The most distinctive residue of this site is a cysteine on a helix, with a histidine beside it in the chain. Around the pair lie a methionine, an asparagine and a tyrosine, with acidic residues towards one side and basic ones towards another. The target is an ArsR/SmtB family transcription factor from Thermodesulfobacteriota, a member of a family of DNA-binding regulators, many of which sense metals. The binder is a nanobody, which reaches its target mainly through three loops, CDR1, CDR2 and CDR3.

Target sequence: MEQIDPNKLQKNAKKAAGLLKSMSHPSRLMVLCHLMNGECPVSVLNKAVPLSQSALSQHLASLRDAGLVETRRESQIIHYRLNSEAVADILQVLYRIYCKPKNEEELT

Starting nanobody: EVQLQASGGGLVQAGGSLRLSCAASRSLRTIVRIGWYRQAPGKQRELVASIASDDETNYPDSVKGRFAISRDNAENTVYLQMNSLKPEDTAVYYCNTEGFLNKNFWGQGTQVTVSS

This is the structural model for those sequences.
Amino acid sequence: MEQIDPNKLQKNAKKAAGLLKSMSHPSRLMVLCHLMNGECPVSVLNKAVPLSQSALSQHLASLRDAGLVETRRESQIIHYRLNSEAVADILQVLYRIYCKPKNEEELT
Amino acid sequence: EVQLQASGGGLVQAGGSLRLSCAASRSLRTIVRIGWYRQAPGKQRELVASIASDDETNYPDSVKGRFAISRDNAENTVYLQMNSLKPEDTAVYYCNTEGFLNKNFWGQGTQVTVSS
């Protein structure tokens, strides 16, 4: 299995680019990072992310339309949760790059 | 929010072994680092093992070579294998997860007692 099918590579590149495009907004990255810690009602997300309620709703709708988050209804409360292992893996890499404590690198 | 269920503590004779388990209520893929800590009476809580999302492990010299941390993403469980136990290892052992944005979650402690 050493050869890469060019058509499969192009299809996968398009899929990956679509995922990255869906994530590429700072507000969406903040929402996704909060959802890494567990599912979350919209009201809790709105307190944690500095957005108007309408702007947050638009980003959540875009993430849901892209299949990166999904909802669960509990009575009158809508909970959002992460719905992508790929997003989780990408966020781990980005977190390690941008949010890793600088002191850890200096100590070793 | 993640719930952590630690188990496997008990009484063991010096030179013996124990395996601690920490089951998480959420995928380990969403957790930055998982650690085992211990606290003996009158002492500060100290790290004894940690494992990051990229499988990087860290151990203090006091347990290096004797303790091994591992994880099973399919079972959402982290293990601490403790070998060649000494009375000095007697403590309450806690598992901890470091989440994103400096969120940390702690499990209930499990007592490990090593008799001479």

Every structure and every binding outcome here is computed, not measured, so whether any of these designs really binds is unknown. Residues are numbered sequentially along each chain. The cysteine is Cys33, next to His34. Each variant is compared with the parent sequence, the best design so far, and its swaps are carried forward only when they bring a predicted gain.

## Variant 1: aspartate 54 to threonine, phenylalanine 105 to valine

Asp54, in CDR2, only grazes the target's Arg96. Phe105, near the end of CDR3, makes similarly light contact with the target's Asn37. Swapping both together gives a large predicted loss, and the parent sequence stays as it is. The model finds no dependable placement for this variant, so there are no new contacts to read. Threonine gives up aspartate's charge and valine gives up an aromatic ring, but the pair cannot be separated here.

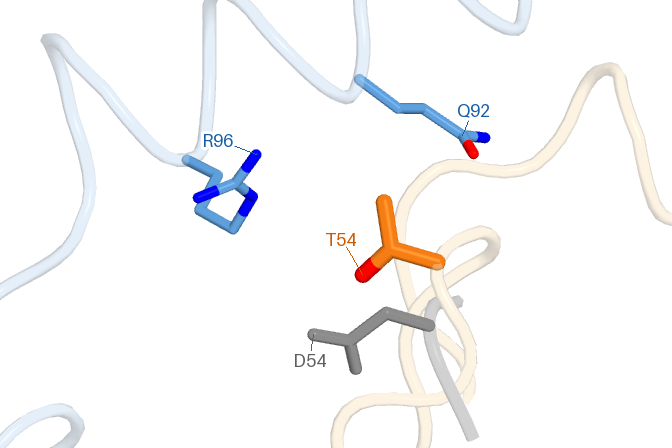
Aspartate 54 to threonine, with the old side chain in gray, the new one in orange and the target's Gln92 and Arg96 in blue. These views use one predicted model apiece and draw its polar contacts as dashes; the description keeps to bonds found in a majority of the models.

## Variant 2: phenylalanine 100 to leucine

Phe100, in CDR3, has the broadest contact of any binder residue. Its side chain lies against the target's Cys33, Met36, Leu91, Gln92 and Tyr95, while its backbone hydrogen-bonds to Asn37. The swap to leucine brings a large predicted loss, so phenylalanine stays. No trustworthy pose comes out of the model. Leucine is also greasy, but it is smaller and has no ring, which probably leaves this pocket of contacts poorly filled.

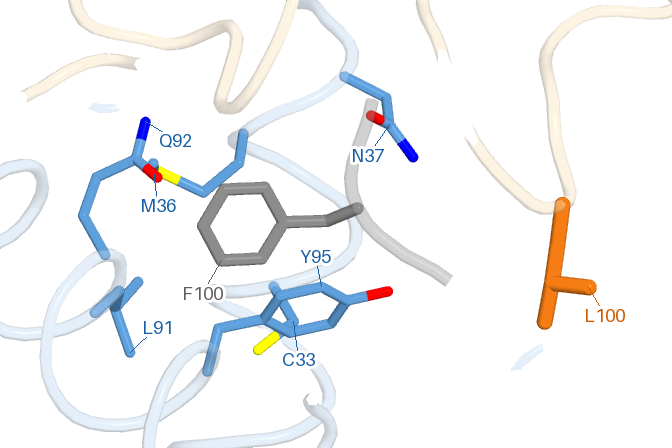
Phenylalanine 100 to leucine, laid onto the parent's pose, with the target's Cys33, Met36, Leu91 and Tyr95 among the residues drawn.

## Variant 3: aspartate 54 to glutamate

This swap returns to Asp54 and its light touch on the target's Arg96, now keeping the negative charge and lengthening the side chain. There is no real predicted change, and the parent sequence keeps its aspartate. Glu54 grazes Arg96 much as Asp54 did. With the same charge and the same slight contact, a similar outcome is unsurprising.

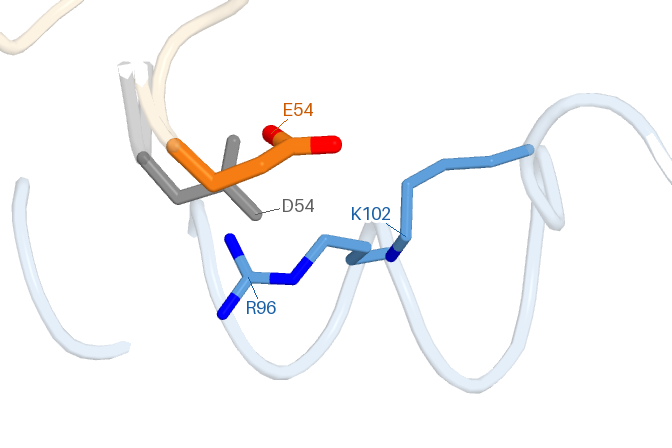
Aspartate 54 to glutamate, near the target's Arg96 and Lys102.

## Variant 4: phenylalanine 105 to asparagine

Phe105 is tested alone here, its ring still just brushing the target's Asn37. Asparagine in its place gives a large predicted loss, and phenylalanine is kept. The model does not settle on a pose. Like the valine of Variant 1, asparagine has no aromatic ring, which is a likely reason, though the light contact seen in the parent would not by itself suggest so large an effect.

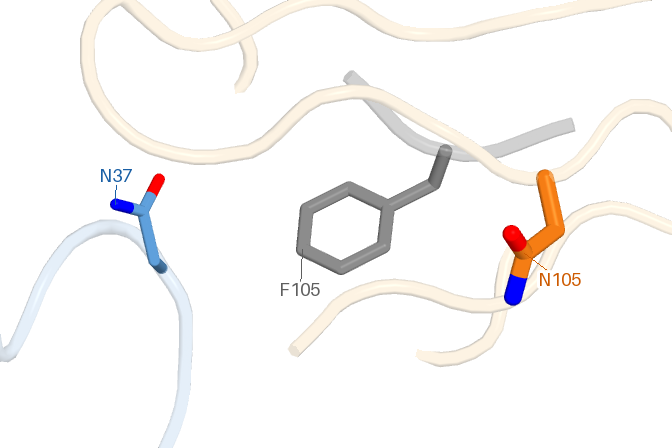
Phenylalanine 105 to asparagine, laid onto the parent's pose beside the target's Asn37.

## Variant 5: phenylalanine 105 to tryptophan

The same position now receives a larger aromatic side chain in place of the phenylalanine that grazes Asn37. The result is a predicted gain, and Trp105 joins the parent sequence. Trp105 lies firmly against Asn37, probably because its wider ring system offers more surface. Elsewhere, Asp54 now rests against Arg96, Arg26 no longer touches Gly38, and the binder's Glu98 comes near the target's Glu104, a pairing of like charges that is not obviously helpful.

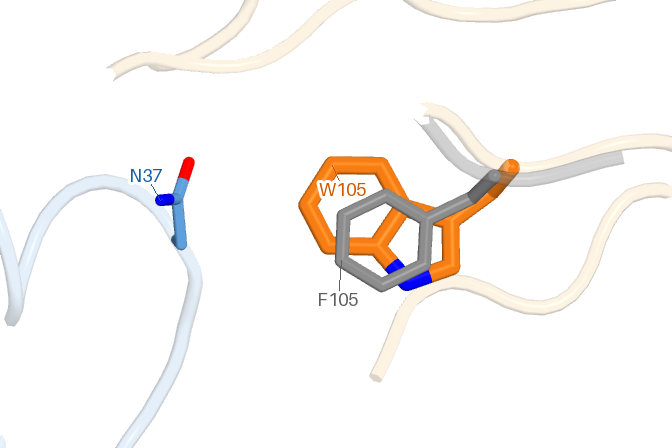
Phenylalanine 105 to tryptophan, beside the target's Asn37.

## Variant 6: glycine 99 to lysine, phenylalanine 100 to lysine, leucine 101 to phenylalanine

Three neighbours in CDR3 change at once. Gly99 skims the target's Asn37 and Tyr95, Phe100 holds its broad set of contacts, and Leu101 sits against Cys33 and His34 with a backbone hydrogen bond to Tyr95. Together the swaps give a large predicted loss, and none is carried forward. Again the model offers no pose worth reading. A charged lysine at 100 probably suits the greasy surroundings of Met36 and Leu91 badly, but the shares of the other two swaps stay unknown.

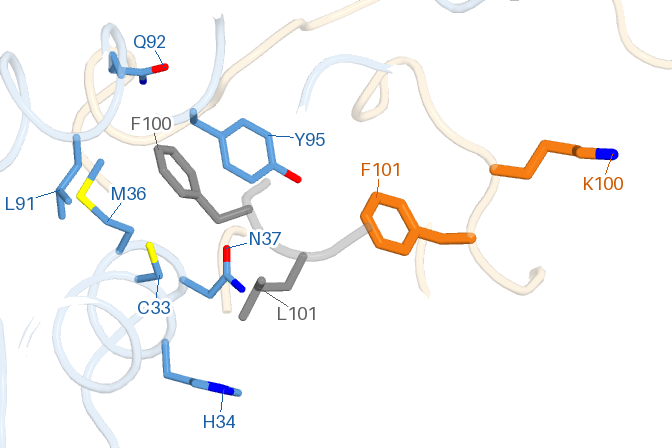
Phenylalanine 100 to lysine and leucine 101 to phenylalanine, laid onto the parent's pose, with the target's Cys33, His34, Met36 and Tyr95 among the residues drawn.

## Variant 7: threonine 30 to alanine, valine 32 to threonine, glutamate 98 to valine

In CDR1, Thr30 touches the target's Met36 and hydrogen-bonds to its backbone, while Val32 rests on Tyr95. In CDR3, Glu98 sits near the like-charged Glu104. The combination brings a predicted loss, so all three parent residues remain. Ala30 still touches Met36 and Thr32 still touches Tyr95, while Val98 has no lasting contact. Arg33 of the binder moves against Glu104 and Leu107. Alanine cannot make threonine's side-chain hydrogen bond, which may contribute, but no single swap can be blamed.

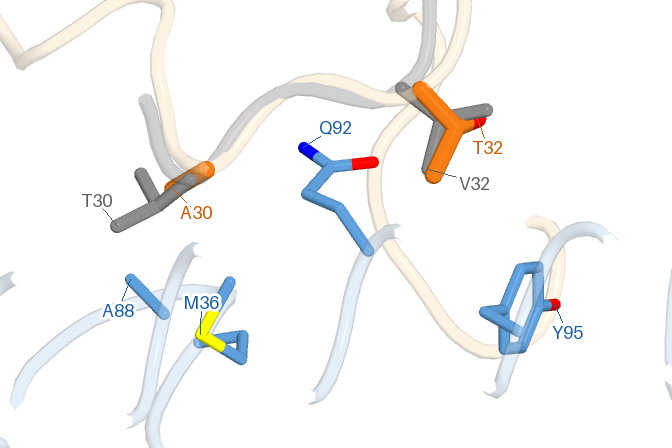
Threonine 30 to alanine and valine 32 to threonine, near the target's Met36 and Tyr95.

## Variant 8: arginine 26 to tyrosine, threonine 30 to methionine, arginine 33 to tyrosine

All three positions are in CDR1. The side chain of Arg26 hydrogen-bonds to the backbone of Met36 and Asn37, Thr30 does the same at Met36, and Arg33 has no steady contact. The outcome is a predicted loss, and the parent sequence is unchanged. Yet the new residues touch plenty: Tyr26 bonds to the backbone of Leu35, Met36 and Gly38, Met30 reaches Met36, Leu82 and Ala88, and Tyr33 lies on Lys100. Leu101 does lose its contact with Cys33, but the contacts as a whole do not explain the result.

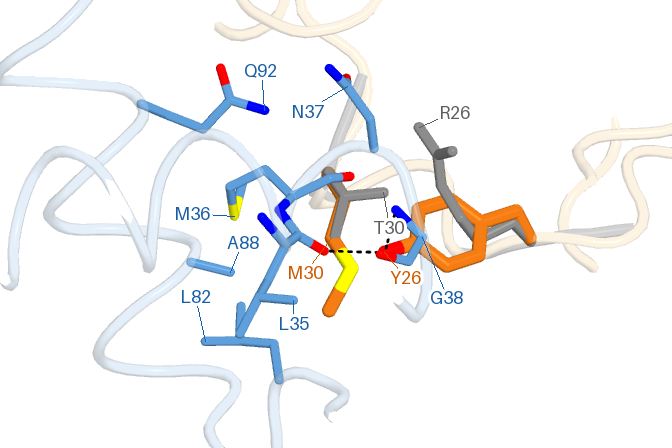
Arginine 26 to tyrosine and threonine 30 to methionine, with the target's Met36, Asn37, Leu82 and Ala88 among the residues drawn.

## Variant 9: arginine 26 to phenylalanine

Here Arg26 changes alone, putting at stake its hydrogen bonds to the backbone of Met36 and Asn37 and its contact with the side of Asn37. A predicted loss follows, and arginine stays. Phe26 keeps no steady contact with the target. Its side chain has no polar group with which to replace those hydrogen bonds, a plausible reason for the drop.

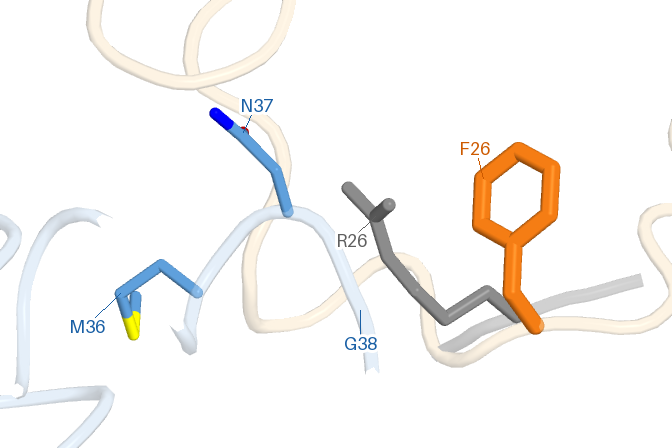
Arginine 26 to phenylalanine, near the target's Met36, Asn37 and Gly38.

## Variant 10: serine 53 to isoleucine

Ser53, a small polar residue in CDR2, touches the target's Gln92 and hydrogen-bonds to it. Isoleucine there gives a large predicted loss, so the parent sequence keeps its serine. The predicted pose is too uncertain to show what replaces the old contact. Isoleucine is bulkier and cannot hydrogen-bond through its side chain, so it is probably a poor partner for glutamine.

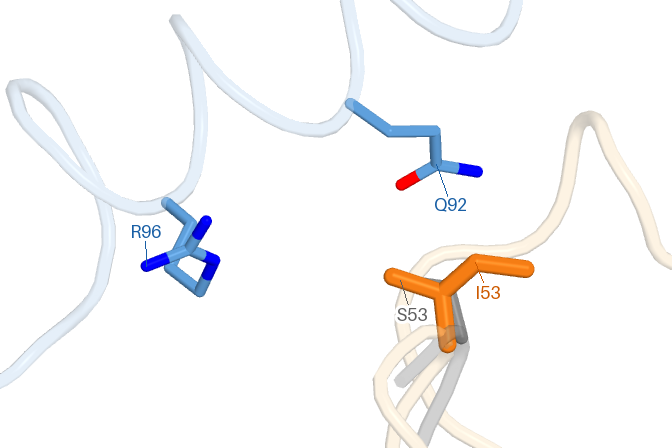
Serine 53 to isoleucine, near the target's Gln92 and Arg96.

## Variant 11: isoleucine 31 to phenylalanine, leucine 101 to phenylalanine

Ile31, in CDR1, meets the target through a backbone hydrogen bond to Gln92. Leu101, in CDR3, sits against Cys33 and His34 and has its own backbone bond to Tyr95. This pair yields a predicted gain, and both phenylalanines enter the parent sequence. Phe31 keeps the bond to Gln92. Phe101 stays against Cys33 and His34, though without the bond to Tyr95, and Glu98 no longer crowds Glu104. The larger ring at 101 may fit better against the cysteine and histidine, but the two swaps are not separated here.

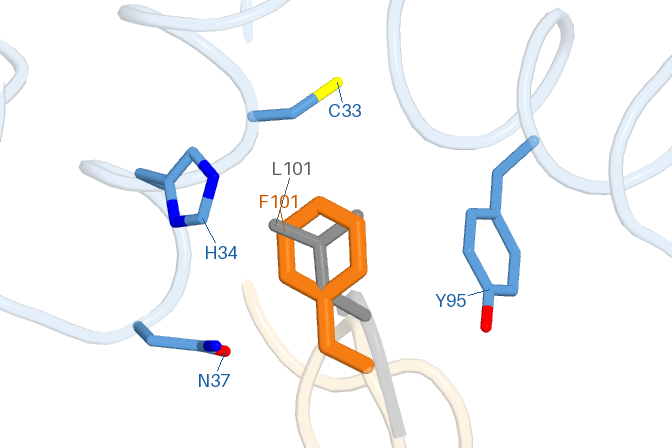
Leucine 101 to phenylalanine, near the target's Cys33, His34, Asn37 and Tyr95.

## Variant 12: valine 32 to tyrosine, aspartate 55 to glycine, asparagine 104 to glutamine

Val32 rests on the target's Tyr95, while Asp55 and Asn104 have no steady contact. The three swaps together give a predicted gain and are all carried forward. Tyr32 now spans Tyr95, Arg96 and Lys100, whereas Gly55 and Gln104 still touch nothing steadily. Around them, Asp54 forms a salt bridge with Arg96, Glu98 forms one with Lys100, and Asn102 hydrogen-bonds to Lys100. Ser53 loses a hydrogen bond to Arg96. Tyrosine's greater reach is a likely contributor, but the credit cannot be divided.

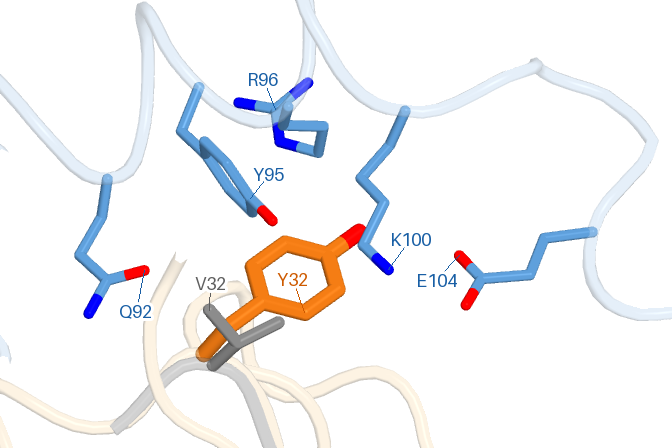
Valine 32 to tyrosine, with the target's Tyr95, Arg96 and Lys100 among the residues drawn.

## Variant 13: phenylalanine 101 to leucine

This swap puts leucine back at 101 in the current parent sequence, where Phe101 lies against Cys33 and His34 and its backbone bonds to Tyr95. It brings a predicted loss, so phenylalanine stays. Leu101 keeps His34 and the backbone bond but no longer reaches Cys33. The smaller side chain probably covers less of the helix.

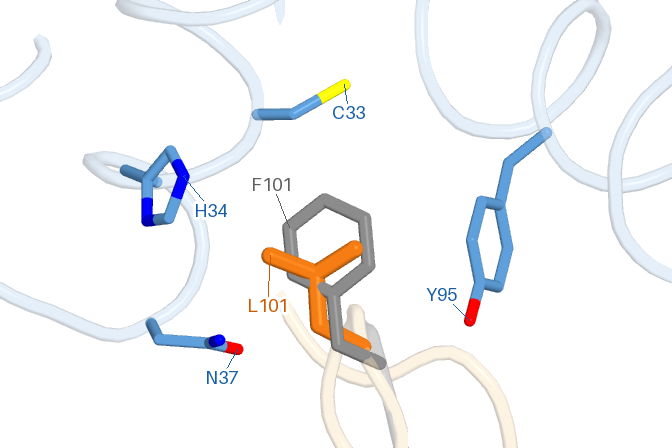
Phenylalanine 101 to leucine, near the target's Cys33, His34, Asn37 and Tyr95.

## Variant 14: threonine 30 to serine, phenylalanine 100 to leucine, asparagine 102 to isoleucine

Thr30 touches Met36, Phe100 holds its wide patch around Cys33 and Tyr95, and Asn102 hydrogen-bonds to Lys100. Changing all three produces a large predicted loss, and the parent sequence stands. The model cannot place the variant with any certainty. Leucine at 100 gave a similarly large loss alone in Variant 2, so it may account for much of this one. What the serine and isoleucine add is unclear.

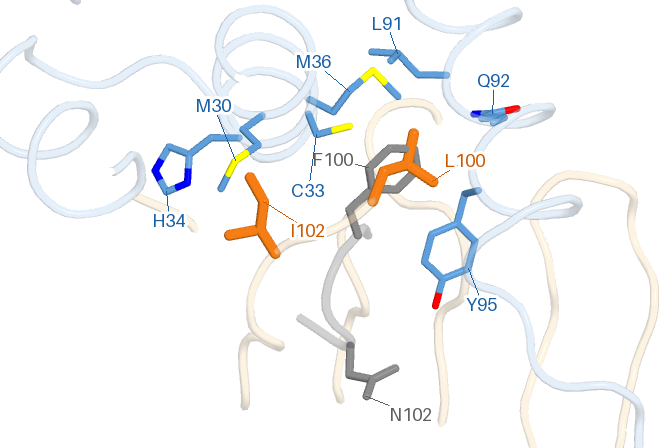
Phenylalanine 100 to leucine and asparagine 102 to isoleucine, with the target's Cys33, Met36, Leu91 and Tyr95 among the residues drawn.

## Variant 15: tyrosine 32 to isoleucine, phenylalanine 101 to leucine, tryptophan 105 to phenylalanine

Each swap replaces an aromatic residue with a smaller one. Tyr32 covers Tyr95, Arg96 and Lys100, Phe101 covers Cys33 and His34, and Trp105 lies on Asn37. The combined result is a large predicted loss, with nothing carried forward. Ile32 loses Arg96, Leu101 loses Cys33, and Phe105 merely skims Asn37. The links from Glu98 and Asn102 to Lys100 also disappear. Less aromatic surface is a reasonable explanation for the set, not for any one member.

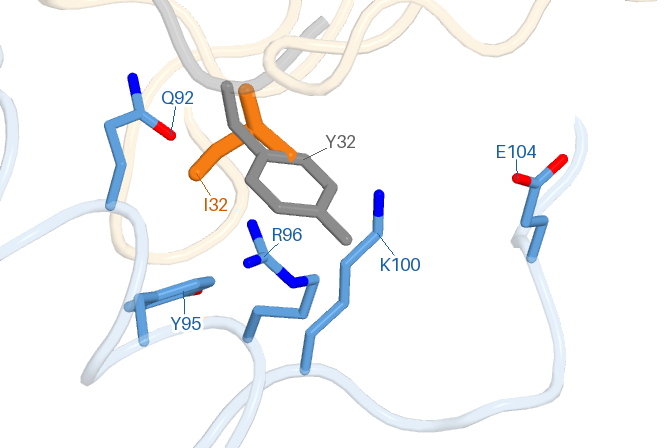
Tyrosine 32 to isoleucine, with the target's Tyr95, Arg96 and Lys100 among the residues drawn.

## Variant 16: tyrosine 32 to valine, aspartate 54 to asparagine, asparagine 102 to glycine

Tyr32 covers Tyr95, Arg96 and Lys100, Asp54 holds a salt bridge with Arg96, and Asn102 hydrogen-bonds to Lys100. This trio brings a predicted loss, and the parent sequence is kept. Val32 touches only Tyr95, Asn54 still rests on Arg96 but has no charge for a salt bridge, and Gly102 just skims Tyr95. Glu98 also loses its salt bridge with Lys100. Weaker contact with the basic residues is the likely theme, shared among the swaps.

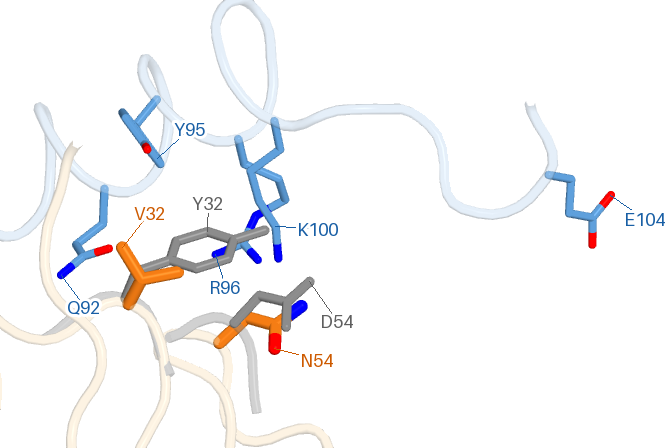
Tyrosine 32 to valine and aspartate 54 to asparagine, with the target's Tyr95, Arg96 and Lys100 among the residues drawn.

## Variant 17: phenylalanine 31 to glutamine, glutamate 56 to arginine

Phe31 meets Gln92 through its backbone, and Glu56, in CDR2, has no steady contact. The pair makes no real predicted difference, so the parent sequence remains. Gln31 keeps the backbone bond, and Arg56 gains a salt bridge with the target's Glu104, as opposite charges allow. Arg26 loses its contact with the side of Asn37, which may offset that, but the contacts do not settle it.

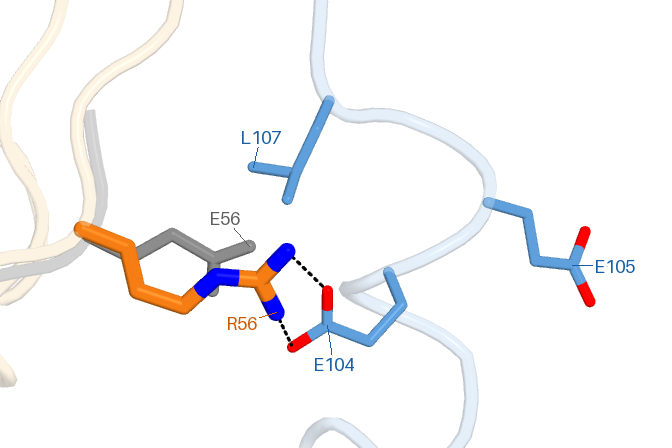
Glutamate 56 to arginine, near the target's Glu104, Glu105 and Leu107.

## The final design

The best design is the parent sequence as it stands after Variant 12. It carries Phe31, Tyr32, Gly55, Phe101, Gln104 and Trp105, and shows a large predicted gain over the starting nanobody.

Final nanobody: EVQLQASGGGLVQAGGSLRLSCAASRSLRTFYRIGWYRQAPGKQRELVASIASDGETNYPDSVKGRFAISRDNAENTVYLQMNSLKPEDTAVYYCNTEGFFNKQWWGQGTQVTVSS

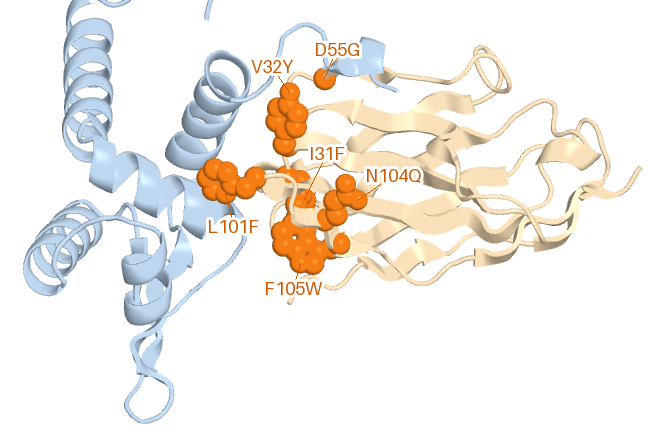
The whole final complex, with the target in pale blue, the binder in pale orange and the side chains that differ from the start as orange spheres.

## What this target wants from a binder

The predictions favor an aromatic CDR3 against the helices around Cys33. Position 100 needs phenylalanine: leucine alone brings a large predicted loss, and lysine fares no better in company. Position 101 favors phenylalanine over leucine beside Cys33 and His34. Position 105 wants an aromatic ring, with tryptophan favored over phenylalanine; avoid asparagine there, and probably valine.

In CDR1, keep Arg26 for its hydrogen bonds to the backbone of Met36 and Asn37. Phenylalanine loses them, and tyrosine, tested only alongside other swaps, shows no benefit. Tyrosine at 32 looks well suited to Tyr95, Arg96 and Lys100, though it was never tested alone. Position 31 seems more tolerant, since its contact runs through the backbone, but that too rests on combined swaps.

In CDR2, keep a small polar serine at 53 to meet Gln92, and avoid bulky, greasy isoleucine. An acidic residue at 54 suits Arg96. Glutamate matched aspartate in the starting design, before the salt bridge appeared, while the uncharged replacements were tried only in combinations. Near Lys100, Glu98 and Asn102 make sensible partners, though their separate worth is untested. Finally, a new contact is not a gain in itself: tyrosine 26 and arginine 56 both add bonds without a predicted improvement.